Mutating a minibinder against a Caproicibacter ferredoxin

A cysteine set between two glycines marks the site studied here on a ferredoxin from Caproicibacter. It lies in a loop, near a helix that presents a leucine and a tyrosine. The binder is an 83-residue miniprotein. All structures, and every gain or loss in binding, are computational predictions that have not been checked by experiment.

Target sequence: MTALLDRKNCIGCGLCAYTCPEVFRMADDGYAKIIQERVPREAERTVLVARDECPVNVISVSKKENDS

Starting binder sequence: QNLIKEKGARLLEIEMPGMHSFFFTFNEPLSEKEIERAKREGERIAKEFMRRNPEKYPRENKYRIEVYMSKTKKTLIIIVRRR

Predicted structure:
Amino acid sequence: MTALLDRKNCIGCGLCAYTCPEVFRMADDGYAKIIQERVPREAERTVLVARDECPVNVISVSKKENDS
Amino acid sequence: QNLIKEKGARLLEIEMPGMHSFFFTFNEPLSEKEIERAKREGERIAKEFMRRNPEKYPRENKYRIEVYMSKTKKTLIIIVRRR
């Protein structure tokens, strides 16, 4: 599972870093950054919650194909 | 009147240097009419918040209030951000 963040459209609300701190952190400039694009297993639910709750929809999540 | 309170929205606050965010999460998506009311009410909440915290916000004009609605229409976001 891979996560991407469109920082240029981020409003800096802090919600994604609050919801999924394993993947997202707030940078010093007040906007979110991704700290790892490969989502750890323990964060797979919370990264999807962060995607769905993002008010400006700047978070994308892709599934791995080889996890069958 | 007070849509946020009447609908029982859950409040989350996130504070960082130069920014304070309020997240009001409703149980159901808001209609377009309700969104307009909620945004106006949110702006009032932010202004009152600054007035009640004058040590932190001694001059309101150094801050702007940004109001957003989530794509699901379930979360009103209010950001008090330093200019």

The starting binder meets the target with four strands. On the first, Leu12 and Ile14 lie against target Tyr18, and Met16 against target Met26. On the second, Met19, Ser21 and Phe23 gather around target Cys13. Tyr68 on the third touches target Ile11, and the following loop reaches target Pro55 and Asn57. On the fourth, Ile77, Ile79 and Arg81 run across target Pro55, Cys13 and Ile11. Each trial mutates the best design so far, and its mutations are kept only if predicted binding improves.

Trial 1 changes Tyr68 to Arg, and predicted binding stays about the same. Both side chains rest on target Ile11, so the aliphatic stem of arginine may stand in for the ring in this setting. The starting design remains the best design so far.

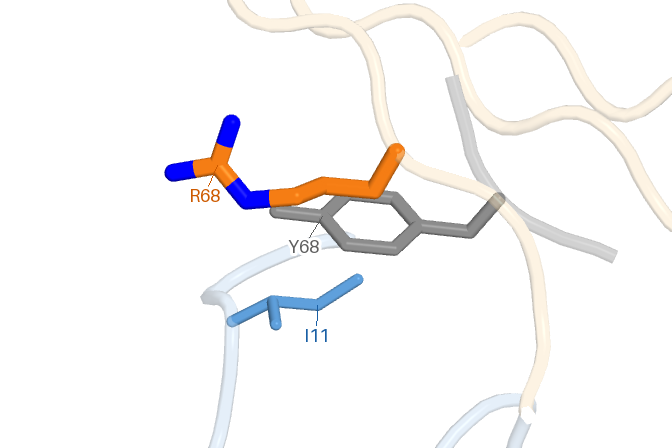
Tyr68 to Arg beside target Ile11, with the old side chain in gray, the new one in orange and the target in blue. The close-ups each come from a single predicted structure, whose polar contacts are dashed; the text counts only contacts that most of the models share.

Trial 2 combines Leu12 to Phe with Tyr68 to Leu, and the variant is predicted to bind about as well as the start. Phe12 still meets target Tyr18, while Leu68 touches target Pro55 as well as Ile11. The binder shifts, bringing Phe23 to target Gly14, moving Ser70 from target Pro55 to Glu53, and giving Lys71 a backbone hydrogen bond with that glutamate. The rearrangement brings no clear benefit, and neither mutation is kept.

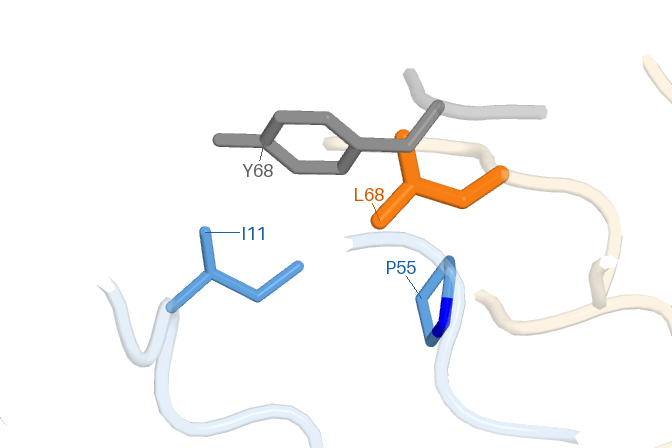
Tyr68 to Leu, with target Ile11 and Pro55.

In trial 3, Ile14 to Val and Ile77 to Val leave predicted binding essentially unchanged. Each removes one carbon. Val14 loses target Leu15 but stays on target Tyr18, and Val77 still reaches target Pro55. The trimming appears to be tolerated, but it is not carried forward.

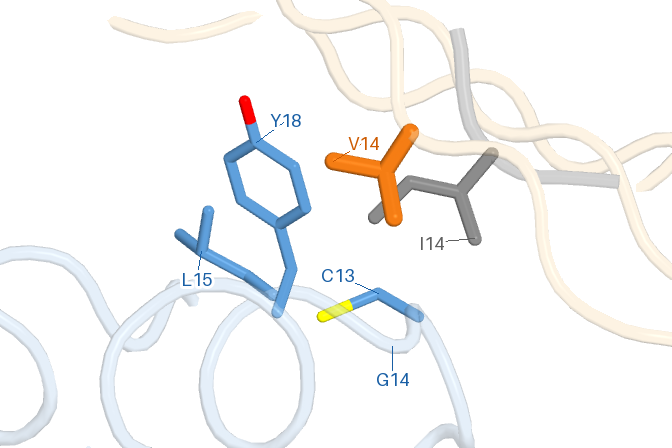
Ile14 to Val, with target Cys13, Gly14, Leu15 and Tyr18.

Trial 4 makes Leu12 to Ala and Met16 to Tyr on the first strand, and this design is predicted to bind better. Tyr16 lies against target Met26, as the methionine does, and adds a hydrogen bond to its backbone. Ala12 still touches target Tyr18, and Phe23 now reaches target Gly14 and Tyr18, perhaps because alanine leaves more room. Tyr68 replaces Ser70 against target Pro55. Either mutation could account for the gain, and both are kept.

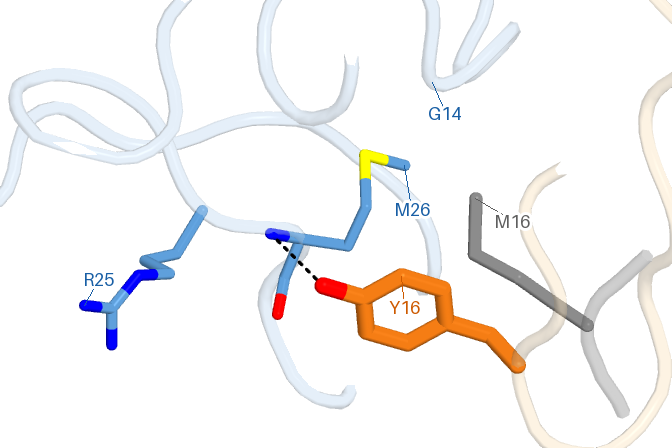
Met16 to Tyr, with target Gly14, Arg25 and Met26.

Trial 5 changes only Ile79 to Val, and predicted binding improves. This fourth-strand position contacts target Cys13 before and after. Elsewhere, Met19 gains target Met26, Tyr68 trades target Pro55 for Cys13, and Thr75 loses a hydrogen bond to target Glu53. A shorter side chain plausibly lets the sheet settle more comfortably over the cysteine loop. Val79 joins the best design so far.

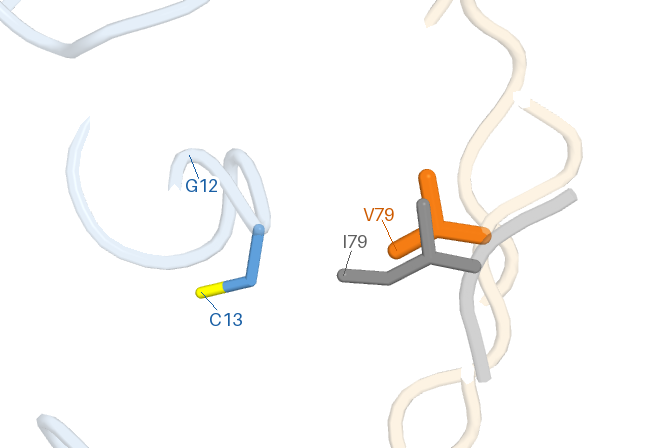
Ile79 to Val, with target Gly12 and Cys13.

Trial 6 pairs Thr75 to Ile with Ile77 to Leu, and the result is predicted to bind worse. Ile75 sits against target Leu15 and Glu53, which threonine only grazes. Leu77 retains target Cys13, Leu15 and Pro55, while Tyr68 slips from target Cys13 back to Pro55. Leucine's different branching may fit this spot less well, though the trial does not separate the two fourth-strand mutations. Both are dropped.

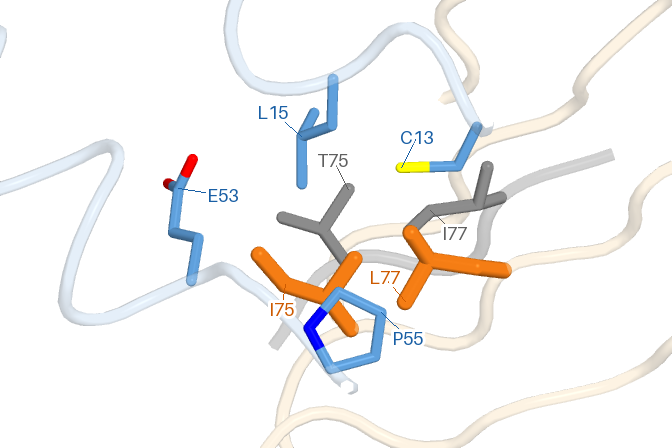
Ile77 to Leu and Thr75 to Ile, with target Cys13, Leu15, Glu53 and Pro55.

With Lys74 to Tyr and Ile77 to Met, trial 7 also gives worse predicted binding. Loop position 74 hardly reaches target Glu53 with either side chain, and Met77 has the same partners as isoleucine. Thr75 regains its hydrogen bond to target Glu53, and Ile14 loses touch with target Gly14. These contacts do not readily explain the loss, but trials 6 and 7 together suggest that position 77 prefers a β-branched residue, a shape well suited to strands. Neither mutation is kept.

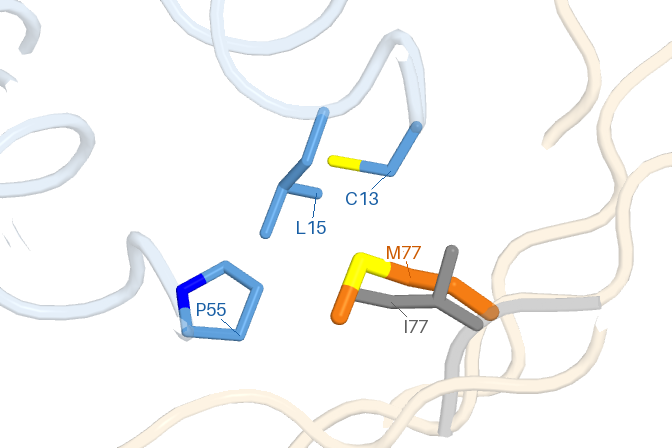
Ile77 to Met, with target Cys13, Leu15 and Pro55.

Trial 8 introduces Ala38 to Val and Lys71 to His, and the prediction is for better binding. His71 preserves the loop's backbone-to-backbone hydrogen bond with target Glu53 and its contact with target Asn57, and now also hydrogen bonds to that asparagine. Position 38, in the second helix, has no lasting contact with the target. The new bond is the likelier cause, although an effect of Val38 on the fold cannot be excluded. Both mutations go forward.

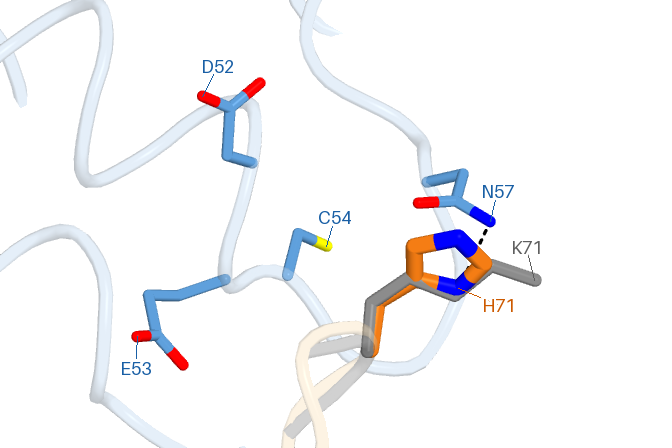
Lys71 to His, with target Asp52, Glu53, Cys54 and Asn57.

Trial 9 changes Ile14 to Ala and Lys74 to Asn, and the design is again predicted to bind better. Neither new residue holds a stable contact, so position 14 gives up target Tyr18 and position 74 its faint touch on target Glu53. Tyr16, however, moves its hydrogen bond from the backbone of target Met26 to that of target Gly14, and settles against target Gly14 and Ala17. Removing bulk nearby may let the ring lie closer, outweighing the hydrogen bonds that Ser70 and Thr72 lose with target Glu53. The pair is retained.

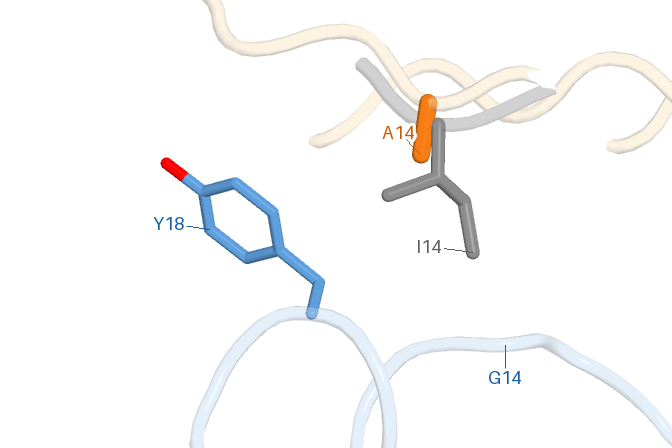
Ile14 to Ala, with target Gly14 and Tyr18.

In trial 10, Glu66 to Phe and Ser70 to Leu make predicted binding far worse. Beforehand, Glu66 on the third strand makes no regular contact, and Ser70 in the loop lies against target Glu53. The variant cannot be placed reliably on the target, so its contacts are unknown. Leucine may crowd a space that suits serine, but the phenylalanine could also contribute. Both are discarded.

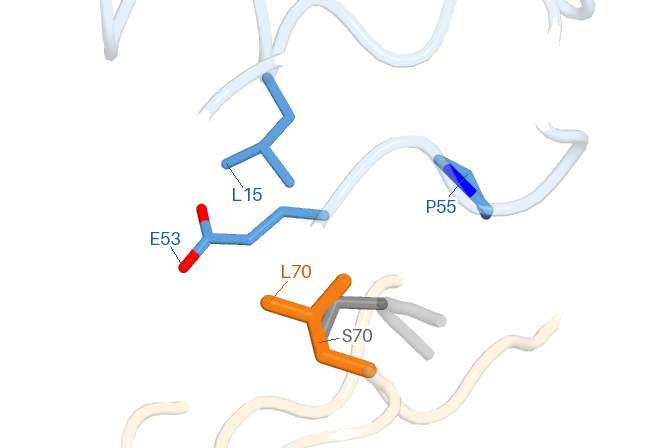
Ser70 to Leu, with target Leu15, Glu53 and Pro55.

Trial 11 tests Tyr16 to Arg with Phe23 to Glu, a combination predicted to bind far worse. In the best design so far, these two rings between them cover target Gly14, Leu15, Ala17, Tyr18 and Met26. No dependable binding arrangement emerges for the variant. Charged groups are costly to bury, which probably makes them poor replacements on such a largely nonpolar surface. The rings stay.

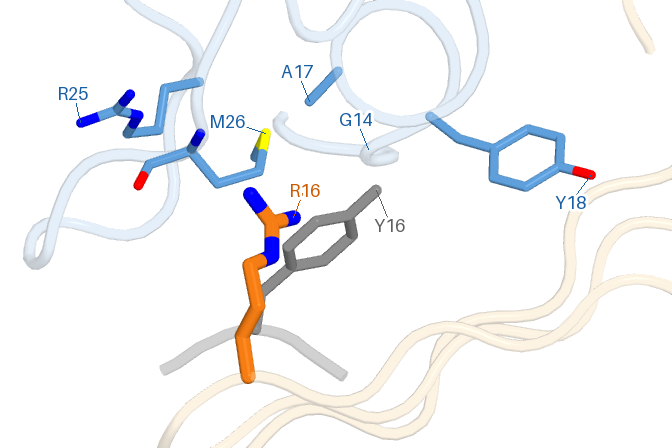
Tyr16 to Arg, laid onto the earlier design's pose, with target Gly14, Ala17, Tyr18, Arg25 and Met26.

Trial 12 brings together Tyr68 to Arg and Thr75 to Ile, and predicted binding falls sharply. Arg68 keeps target Ile11 but loses the tyrosine's contact with target Cys13. Ile75 keeps target Leu15 and adds target Glu53. The same arginine is neutral in trial 1, where Tyr68 has no contact with the cysteine to lose, so the ring may have become more important as the interface has changed. That remains an inference from a double mutation, and the pair is rejected.

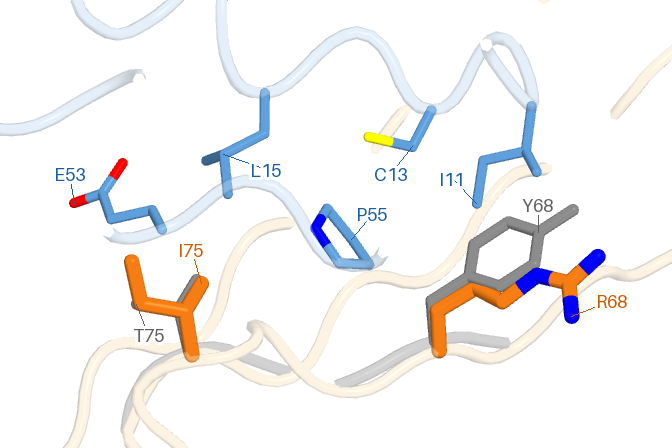
Tyr68 to Arg and Thr75 to Ile, with target Ile11, Cys13, Leu15, Glu53 and Pro55.

Trial 13 makes Tyr16 to Phe and Arg81 to Leu, and the variant is predicted to bind far worse. Phe16 still covers target Gly14, Ala17 and Met26, but without the hydroxyl it loses the hydrogen bonds to the backbone of target Gly14 and Tyr18. Arg81 bonds to the backbone of target Gly12 and Gly30, whereas leucine finds no steady partner. Nonpolar contact apparently cannot make up for these bonds, although each position's share is unknown. Neither mutation is adopted.

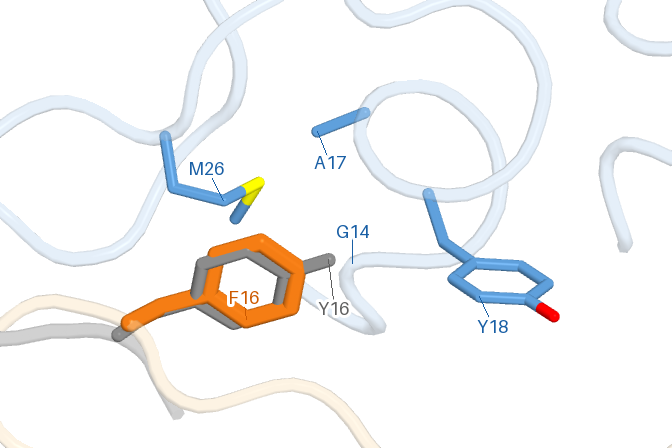
Tyr16 to Phe, with target Gly14, Ala17, Tyr18 and Met26.

For trial 14, Tyr16 to Glu and Ser21 to Asn, the prediction is worse binding. Glu16 retains only target Met26, losing the tyrosine's hydrogen bonds and the rest of its packing. On the second strand, Asn21 gives up the serine's bond to the backbone of target Cys13 and merely brushes target Cys13 and Gly14. Loss of the ring is a plausible cause, and asparagine may also be awkward so near the loop. The best design so far stands.

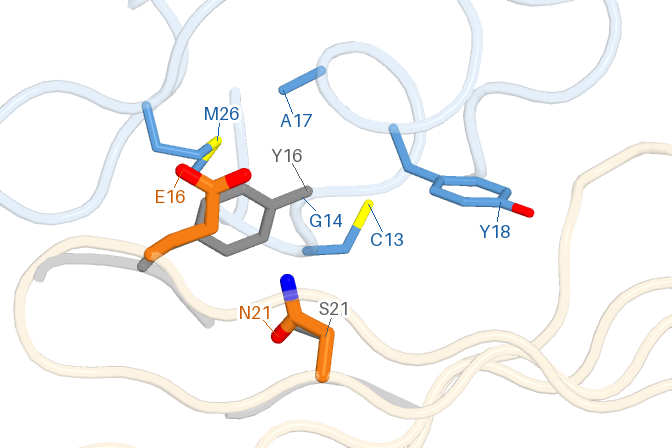
Tyr16 to Glu and Ser21 to Asn, with target Cys13, Gly14, Ala17, Tyr18 and Met26.

Trial 15 changes Ala12 to Tyr and Val79 to Trp, and predicted binding is far worse. The small residues rest on target Tyr18 and Cys13, respectively, and with large rings in their place the binder has no trustworthy position on the target. Since position 12 accepts phenylalanine in trial 2, albeit in an earlier design, crowding by Trp79 is the stronger suspect. Both mutations are set aside.

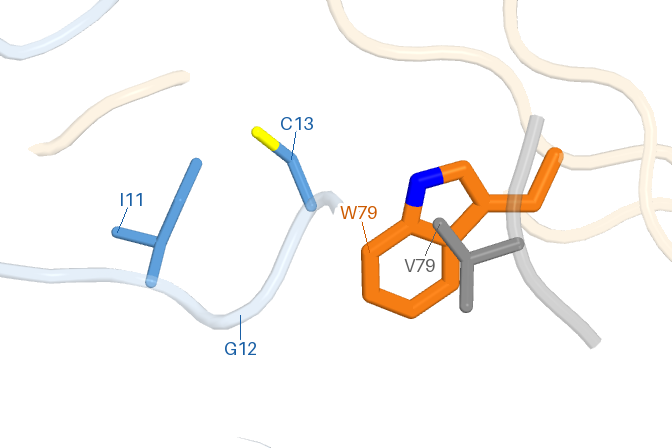
Val79 to Trp, with target Ile11, Gly12 and Cys13.

Trial 16 couples Val79 to Phe with Arg81 to Leu, and this design too is predicted to bind far worse. Its placement is again too uncertain to assign contacts. A ring probably overfills the space that valine occupies against target Cys13, and a leucine side chain cannot reproduce the arginine's hydrogen bonds to target Gly12 and Gly30. Either could be responsible, and neither is kept.

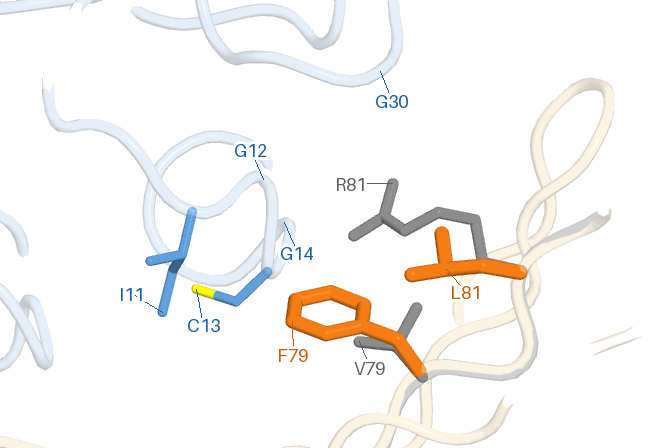
Arg81 to Leu and Val79 to Phe, laid onto the earlier design's pose, with target Ile11, Gly12, Cys13, Gly14 and Gly30.

Trial 17 combines Ser21 to Ala with Thr75 to Ile, and the design is predicted to bind better. Ala21 loses the hydrogen bond to target Cys13 and only skims that residue, while Met19 leaves target Met26. Ile75 extends its position's contact from target Leu15 to target Glu53 as well. Added packing may outweigh the lost bond, or alanine may be cheaper to bury than serine. The result also suggests that the losses in trials 6 and 12 owe more to the mutations accompanying Ile75. Both mutations are kept.

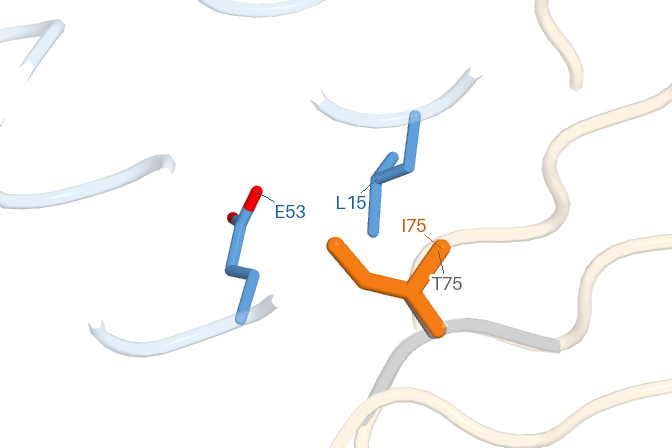
Thr75 to Ile, with target Leu15 and Glu53.

The design from trial 17 is the best overall. It is predicted to bind far better than the start, with a confidently modelled interface, and its new residues are Ala12, Ala14, Tyr16, Ala21, Val38, His71, Asn74, Ile75 and Val79.

Final binder sequence: QNLIKEKGARLAEAEYPGMHAFFFTFNEPLSEKEIERVKREGERIAKEFMRRNPEKYPRENKYRIEVYMSHTKNILIIVVRRR

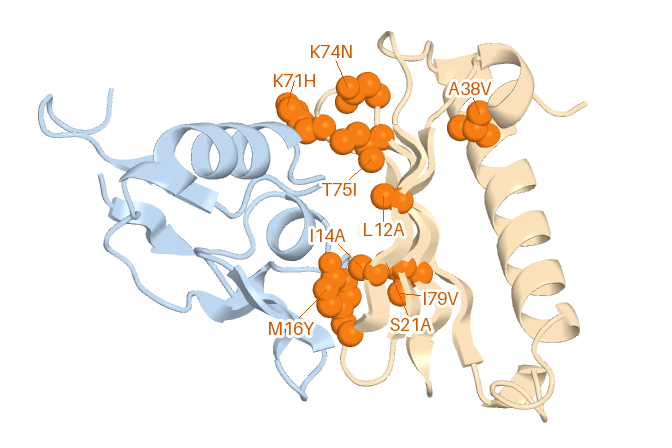
The whole final complex, with the target in pale blue, the binder in pale orange and side chains that differ from the start as orange spheres.

Against this target, the predictions favor a close-fitting, largely nonpolar sheet over the cysteine loop. Its center is β-branched, with Val79 on target Cys13, Ile77 among target Cys13, Leu15 and Pro55, and Ile75 on target Leu15 and Glu53. Aromatic residues flank it: Tyr68 on target Ile11 and Cys13, Phe23 on target Gly14, Leu15 and Tyr18, and Tyr16 on target Gly14, Ala17 and Met26. Small side chains at binder positions 12, 14 and 21 appear to suit the spaces between. At the edges, the predictions favor hydrogen bonds from Tyr16 to the backbone of target Gly14 and Tyr18, from Arg81 to the backbone of target Gly12, and from His71 to target Glu53 and Asn57.

The predictions argue against large rings at binder position 79, leucine or methionine at 77, added bulk at 70, charged replacements for the aromatic residues in the final interface, and removal of the hydrogen-bonding groups at 16 and 81. Among the gains, only Ile79 to Val is isolated by a single mutation, so the other preferences are inferences from paired changes.